The target is a TetR/AcrR family transcriptional regulator from Actinomycetes. Its binding site is a largely helical surface where hydrophobic patches lie among acidic side chains.

Target sequence: MYRSETARAAPPGSSVHTAIVDAAVTCIRQHGIERASISAIALRAGVSRPTVYAYFETRDALVGAAMERTAADVAGRVVASARRRARTAAEFAVEALVVARREFRKEPAFYPISHARTDPWAVDQQLTEEALAMTRAILAPIVDYDPRLEPHLDEITETLVRWLLSLLMYDTPRTSTEPKLRAYLRRVVVLPQIGHE

Starting 86-residue minibinder: MSERERRRLERDLRRLLRAIERGDVEKARELAFRIQRDNGASPFFFLFVMSGVMPESFGLPLSEREAVEWAKRVVRRFAKYHGIEV

Predicted structure:
């Protein structure tokens, strides 16, 4: 049984709640977390400050919800883009890496972690049981290409996280553009062959 | 980190653990974000905590007990990194 949520969420769709979260995501992207005030968000959402407070008791809760939405959007874009290009599990893994690197480089919230300069704790957490389980949940669609991969999904996930961390930290001529990166990864990304006959 | 900053962090971590234990999702979200903002630049502390607070939103098949322990492990690992026992 999951814990009950105390947030006063409006119905999905054209709801005021959605408009407020969307405005917060945009404010953070354009101006940074520090300048994403309730007043700025309300203005962008086209609502009053009291209306924002009806849905989010504090600024920190609203910014947190915007960060959750951003993370979900990034994960969704990685999977959707990989599915569009991939016909095999290996191709899915390659595309997931290419798109994930692009997304992390573009999102201000993830930028410091991409360079590993300002948050050593966060870098240290990327291979913990919790981080790998979250990443595994995102990568689970890879088994749609070959169900025999499921017993190996933990290893596949760890391998792809290690590749991604390296690709975010370092660049060479081989990885300098997406076509070059894709060509390189297609040559070297290999998935388990267990059950292949 | 100053002694004042350390005492504030410890207080906020203990408040976060209490919110997690009682299932107060909105307070947990608020505190996890505040702690991350005040003590780190990246969203990963926040997201790892919230994955235990709201595991279904992250696609995690955790029982209520497992989810609480998951979130608390993340908080305690962060505390230990900063030399704090909670």
């Amino acid at each position: 049984m999951y814990r009950s949520e105390t947030a006063r969420a409006a119905p999905p769709g054209s709801s005021v709640h959605t408009a407020i979260v969307d405005a917060a995501v945009t404010c953070i992207r354009q101006h940074g977390i520090e300048r994403a005030s309730i007043s700025a968000i309300a203005l962008r959402a086209g609502v009053s400050r009291p209306t924002v407070y009806a849905y989010f008791e504090t600024r920190d809760a609203l910014v947190g919800a915007a960060m959750e939405r951003t993370a979900a959007d990034v994960a969704g874009r990685v999977v959707a883009s990989a599915r569009r290009r991939a016909r095999t599990a290996a191709e899915f893994a390659v595309e997931a890496l290419v798109v994930a690197r692009r997304e992390f480089r573009k999102e201000p919230a993830f930028y410091p972690i991409s360079h590993a300069r300002t948050d050593p704790w966060a870098v240290d957490q990327q291979l913990t049981e919790e981080a790998l389980a979250m990443t595994r949940a995102i990568l689970a669609p890879i088994v749609d290409y070959d169900p025999r991969l499921e017993p190996h999904l933990d290893e596949i996930t760890e391998t792809l996280v290690r590749w991604l961390l390296s690709l975010l930290m370092y660049d060479t001529p081989r990885t300098s553009t997406e076509p070059k990166l894709r060509a390189y990864l297609r040559r070297v990304v290999v998935l388990p062959q267990i059950g292949h006959e | 980190m100053s002694e004042r900053e350390r005492r504030r962090l410890e207080r906020d971590l203990r408040r976060l653990l209490r919110a997690i234990e009682r299932g107060d999702v909105e307070k947990a979200r608020e505190l996890a974000f505040r702690i991350q903002r005040d003590n780190g630049a990246s969203p990963f502390f926040f997201l790892f905590v919230m994955s235990g607070v709201m595991p279904e939103s992250f696609g995690l098949p955790l029982s209520e007990r497992e989810a609480v322990e998951w979130a608390k492990r993340v908080v305690r690992r962060f505390a230990k990194y900063h030399g704090i026992e909670v």

Binder helix 2 lies along the target from D60 to E68, helix 3 meets target M67, F110, W121 and M134, and helix 4 faces target W121 and E130. All structures and binding effects here are predicted by computation rather than measured. Each mutant is compared with its parent, the best design so far.

## Mutant 1: E26Q

The helix 2 change E26Q improves predicted binding. The glutamate only grazes target A61, whereas the glutamine hydrogen-bonds to the backbone of target Y55. An amide can donate a hydrogen bond and brings no negative charge to this acidic region, which may explain the gain. This mutant becomes the parent.

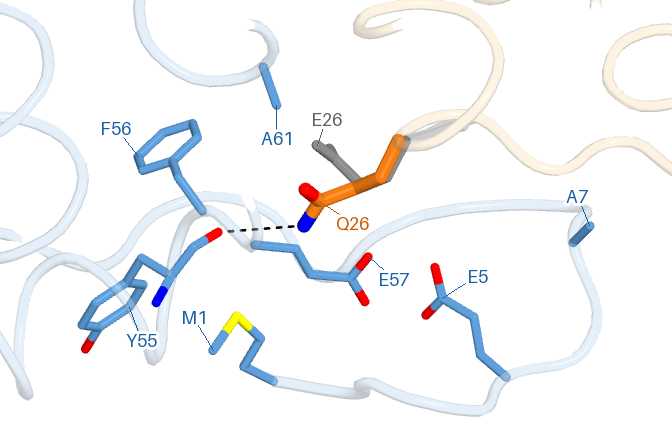
E26Q near target Y55, E57 and A61, with the old side chain gray, the new one orange and target residues blue. In every panel, a dashed line is a polar contact in that particular model; a bond that most other predictions lack is treated as absent in the text.

## Mutant 2: F33Y

F33Y, in helix 2, is predicted to be neutral. Both rings rest against target D60, V63 and M67, although tyrosine loses the contact with target I33. The added hydroxyl appears to offer no net advantage, and the parent keeps F33.

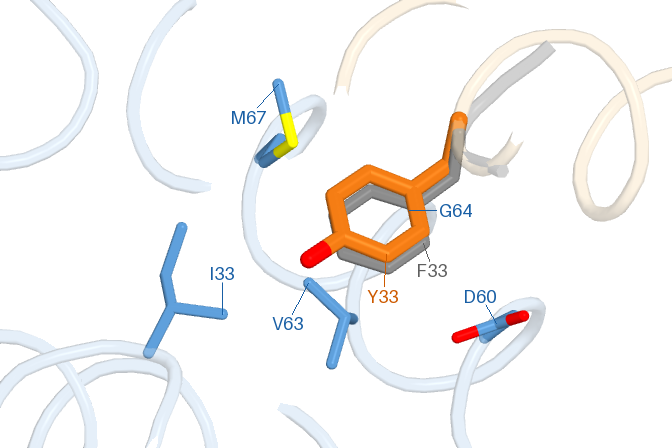
F33Y beside target I33, D60, V63 and M67.

## Mutant 3: R29D

With R29D, computed binding goes down sharply. The helix 2 arginine lies across target A61, G64 and A65 and forms a salt bridge with target E68. The mutant cannot be placed reliably, plausibly because aspartate is too short to cover this surface and is repelled by its acids. R29 stays.

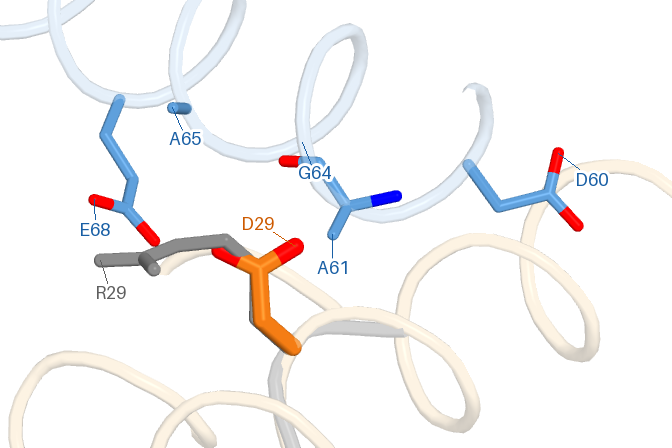
R29D overlaid on the parent's pose, near target A61, G64, A65 and E68.

## Mutant 4: D24E, R77F, Y81R

Together, D24E, R77F and Y81R are predicted to be highly damaging. In the parent, loop residue D24 has no stable target contact. On helix 4, R77 hydrogen-bonds to target Q125 and pairs with target E130, while Y81 rests on target W121. Losing these interactions could explain why no dependable complex emerges, but the three effects cannot be separated. None of the changes is kept.

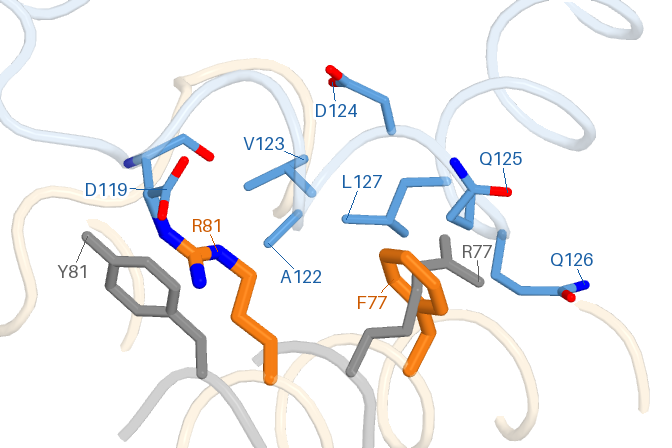
R77F and Y81R near target D119, A122, Q125 and Q126.

## Mutant 5: E21A

E21A leaves predicted binding unchanged. Neither glutamate nor alanine at this helix 1 position consistently touches the target, so the charge seems dispensable. The parent is retained.

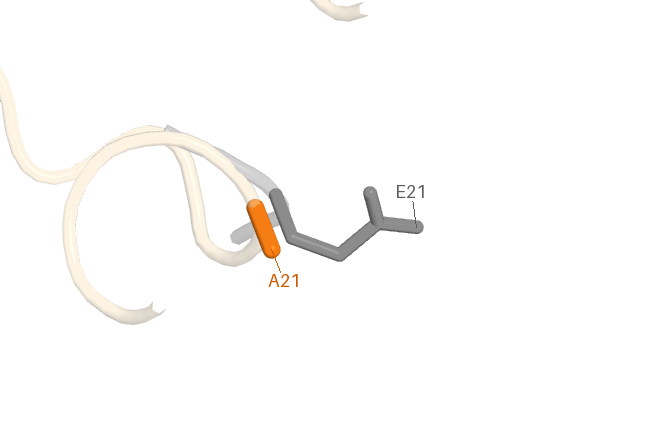
E21A, with no target residue close enough to be drawn.

## Mutant 6: R73V

The R73V mutant ranks far lower. The helix 4 arginine forms a salt bridge with target E130, which the short, uncharged valine scarcely reaches. Elsewhere, binder Q26 gains contacts with target F56 and A61, and binder P43 loses target M67. The missing charge pair is the likeliest cause of the drop, and R73 stays.

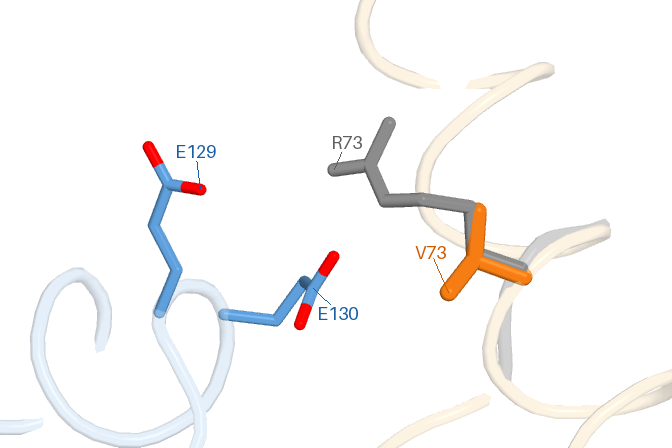
R73V beside target E129 and E130.

## Mutant 7: F46H

F46H, in helix 3, is predicted to be beneficial. Phenylalanine sits against target G64, M67 and E68. Histidine gives up the methionine contact but hydrogen-bonds to the target's G64 backbone and to E68, which binder L47 now also touches. A ring that can both pack and hydrogen-bond probably suits this partly polar spot better. H46 is carried forward.

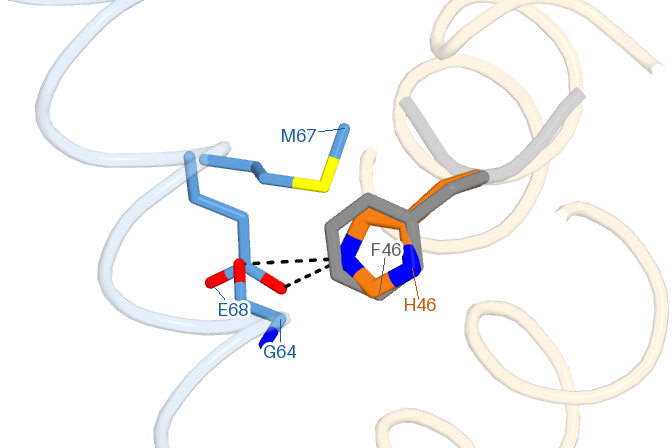
F46H with target G64, M67 and E68.

## Mutant 8: R29F, L60K, V74S

Combining R29F, L60K and V74S greatly reduces predicted binding, and the binder's placement becomes uncertain. R29F removes the charge that pairs with target E68. L60K puts a charge on a loop position that touches target A133 and M134, and V74S shrinks a helix 4 side chain that meets target W121 and E130. Any of these could contribute, and all are discarded.

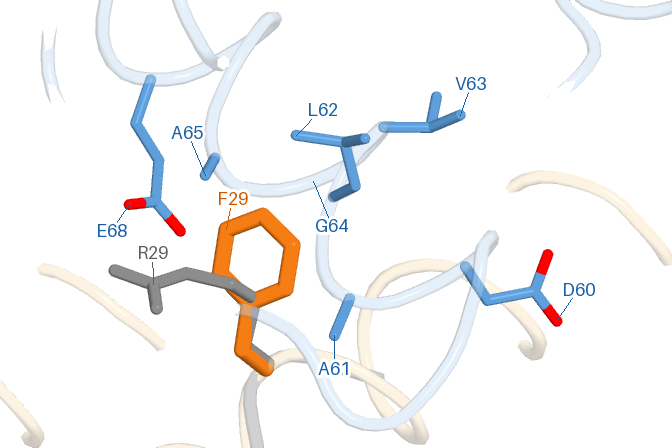
R29F superimposed on the parent's pose, near target A61, G64, A65 and E68.

## Mutant 9: F48Y

F48Y is predicted to be tolerated, ranking level with the parent. This helix 3 ring keeps its contacts with target Q125, A131 and M134 and adds a hydrogen bond to target Q126, while binder R73 gains a salt bridge with target E129. The contacts do not explain why these additions bring no gain. F48 remains.

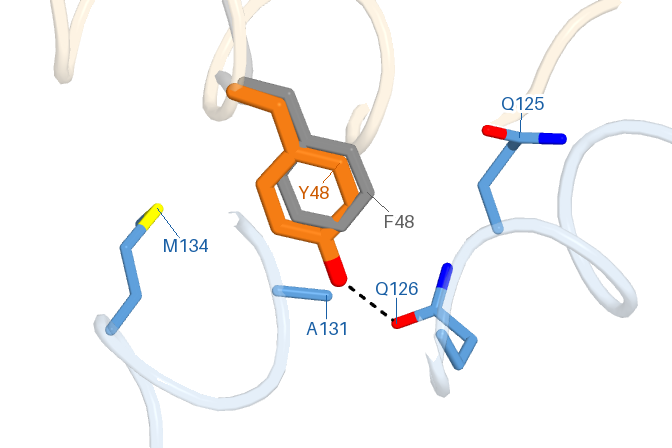
F48Y among target Q125, Q126, A131 and M134.

## Mutant 10: R77K

Computed binding holds steady with R77K. Lysine trades arginine's hydrogen bond to target Q125 for one to the target's Q126 backbone, and pairs with target E129 as well as E130. Binder F33 and P43 lose some packing, including against target M67. Either positive side chain appears to serve beside these acids, and the parent keeps R77.

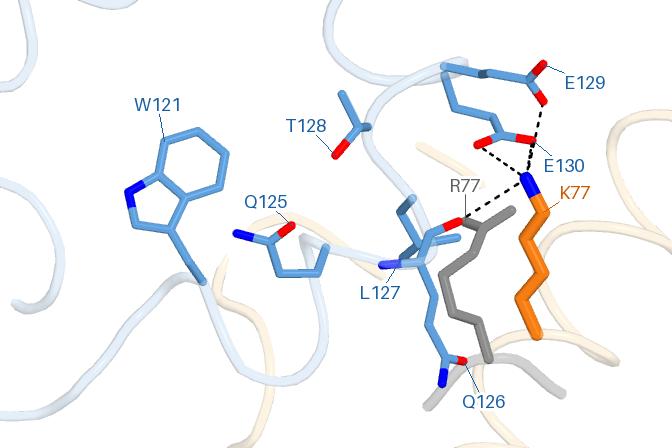
R77K near target Q125, Q126, E129 and E130.

## Mutant 11: M50R

M50R, in helix 3, is predicted to be strongly deleterious. Methionine lies against target E68, so arginine might seem a natural partner, yet the mutant has no convincing bound arrangement. The contacts leave the cause open, though a long, charged side chain may be hard to accommodate here. The change is dropped.

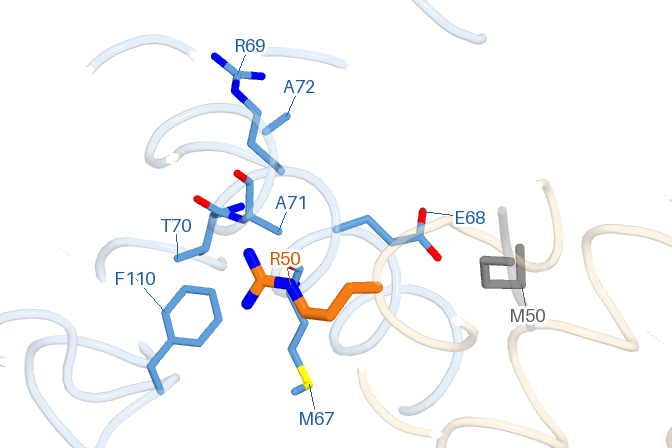
M50R overlaid on the parent's pose, near target M67, E68, A71 and F110.

## Mutant 12: M50I

The M50I mutant ranks alongside the parent. Isoleucine preserves the contact with target E68, while binder W70 gains target M134 and binder R29 loses target G64. Taken with the arginine result, this suggests that position 50 suits a medium-sized nonpolar residue. M50 is retained.

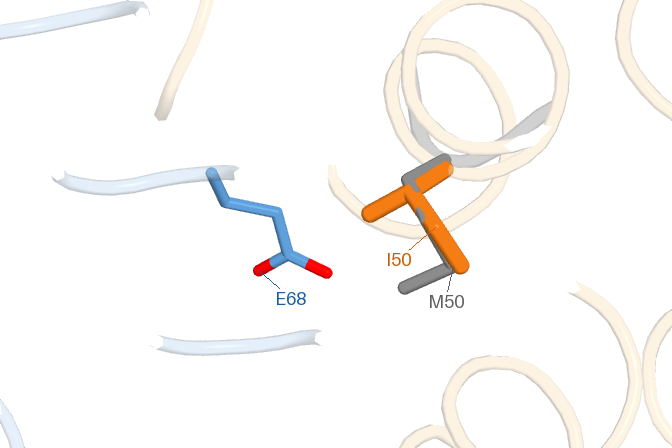
M50I beside target E68.

## Mutant 13: E10K, F33Y, F44L

With E10K, F33Y and F44L together, computed binding goes up. Position 10, in helix 1, has no lasting target contact before or after, although lysine may complement the acidic site from a distance. Binder residue 33 exchanges target I33 for G64, and residue 44, in helix 3, shifts from target Q126 to A122. Binder F48 also gains target E130, and binder R73 pairs with target E129.

F33Y alone is neutral on an earlier parent, which points toward the other changes or a joint effect without isolating either. All three enter the new parent.

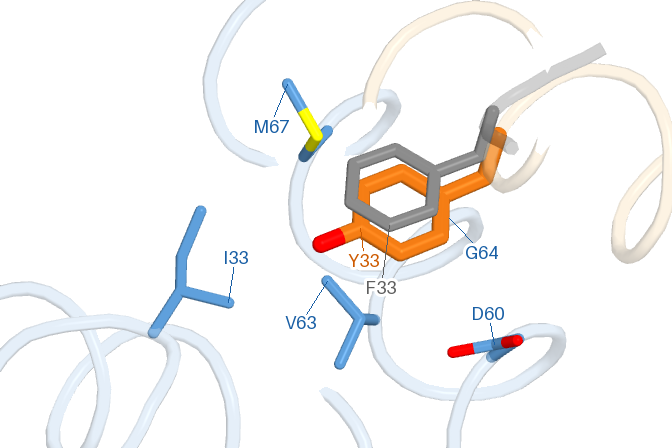
F33Y with target I33, D60, V63, G64 and M67.

## Mutant 14: E30A

E30A is predicted to be neutral. The helix 2 glutamate touches target T58 and A61 but sits near the like charge of target D60. Alanine contacts target D60 and A61 without that repulsion, while binder D24 now lies close to another acid, target E57. These effects may cancel, and the change is not adopted.

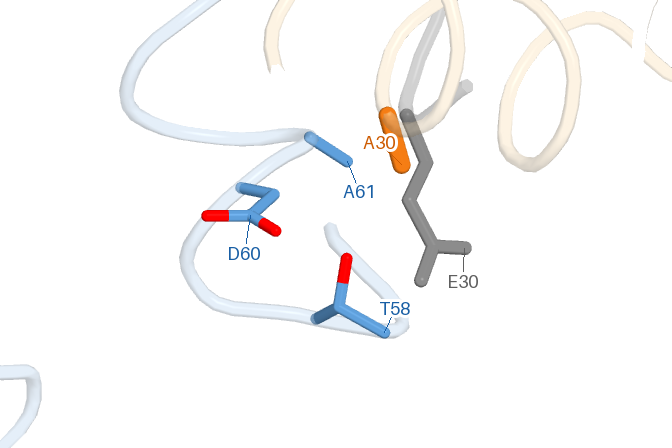
E30A beside target T58, D60 and A61.

## Mutant 15: R34E

Predicted binding is reduced by R34E. The helix 2 arginine forms a salt bridge with target D60, whereas glutamate sets a negative charge against it. This reversal probably outweighs a new hydrogen bond between binder E30 and target T58. R34 stays.

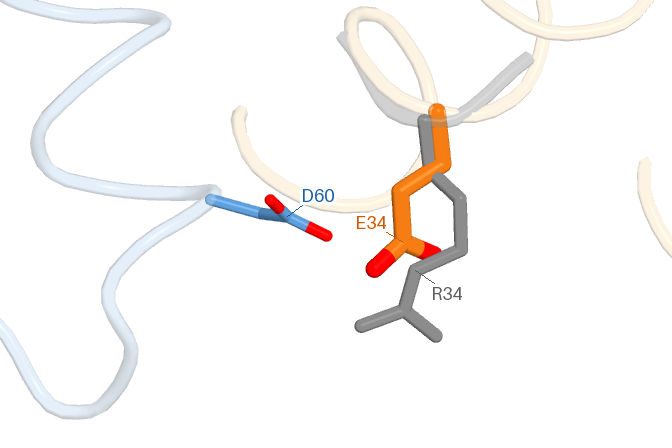
R34E next to target D60.

## Mutant 16: Y81H

Y81H leaves computed binding about where it is. Histidine maintains tyrosine's contact with target W121 and adds target P120, and binder V74 also reaches the tryptophan. A smaller ring seems sufficient here, but the parent keeps Y81.

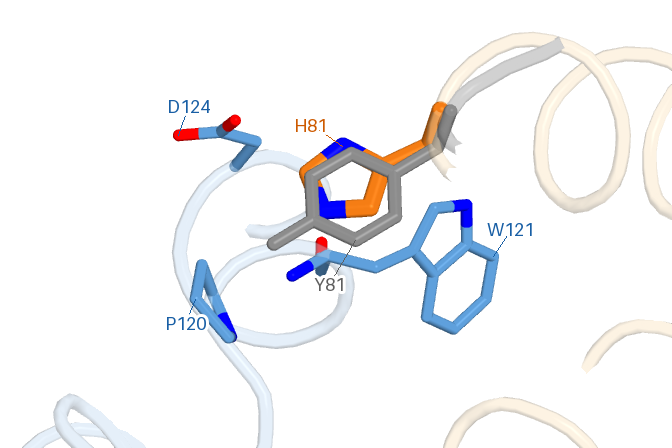
Y81H near target P120, W121 and D124.

## Mutant 17: Q36M, F48L, E64P

The mutant carrying Q36M, F48L and E64P ranks much lower, with no reliable binding geometry. In the parent, Q36 of helix 2 only brushes target M67, F48 fits against target Q125, E130, A131 and M134, and E64 has no persistent target contact. Leucine may underfill the ring's space and proline may disturb helix 4, but no single change can be blamed. All three are rejected.

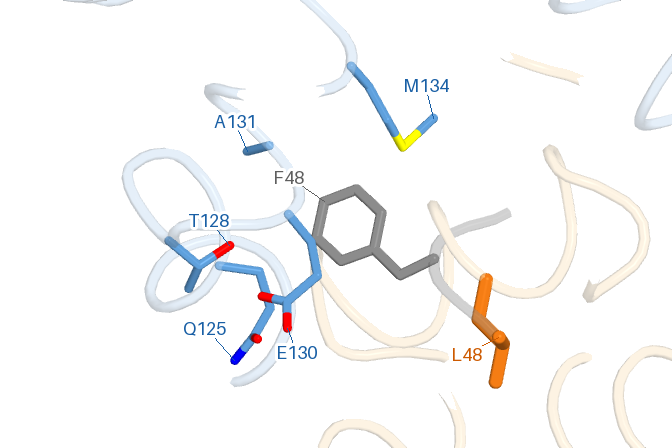
F48L placed on the parent's pose, among target Q125, E130, A131 and M134.

## Mutant 18: F45Y

F45Y is predicted to be severely damaging. The helix 3 phenylalanine rests against target W121, and adding just a hydroxyl leaves the complex poorly defined. That group may lack room or a hydrogen-bond partner, although the contacts cannot establish this. F45 is kept.

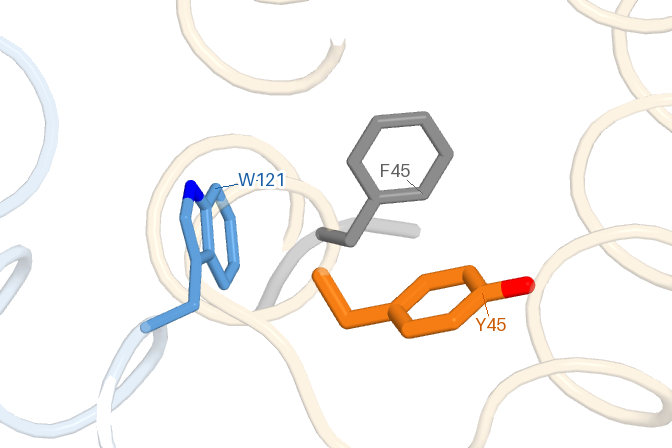
F45Y overlaid on the parent's pose, beside target W121.

## Final design and target preferences

The best design is mutant 13, which carries E10K, E26Q, F33Y, F44L and F46H. It ranks far higher than the starting design, and its interface is predicted with confidence.

Final sequence: MSERERRRLKRDLRRLLRAIERGDVQKARELAYRIQRDNGASPLFHLFVMSGVMPESFGLPLSEREAVEWAKRVVRRFAKYHGIEV

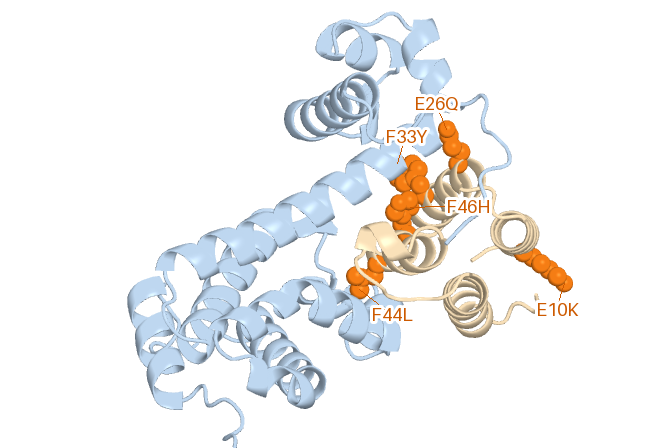
The final complex, with the target pale blue, the binder pale orange and side chains that differ from the start as orange spheres.

The predictions favor a binder that meets the target's acids with long, positive side chains: R29 for target E68, R34 for target D60, and R73 plus arginine or lysine at 77 for target E129 and E130. They also favor hydrogen-bonding groups where target backbone is accessible, with Q26 at target Y55 and E57, and H46 at target G64, where it also bonds to target E68.

For packing, the predictions support phenylalanine at binder position 45 and a ring at 81 against target W121, phenylalanine or tyrosine at 33 and 48 against target M67 and M134 respectively, and methionine or isoleucine at 50. Binder positions 21 and 30 accept alanine. The changes predicted to be worth avoiding are an acid at 29 or 34, a short nonpolar residue at 73, arginine at 50 and tyrosine at 45.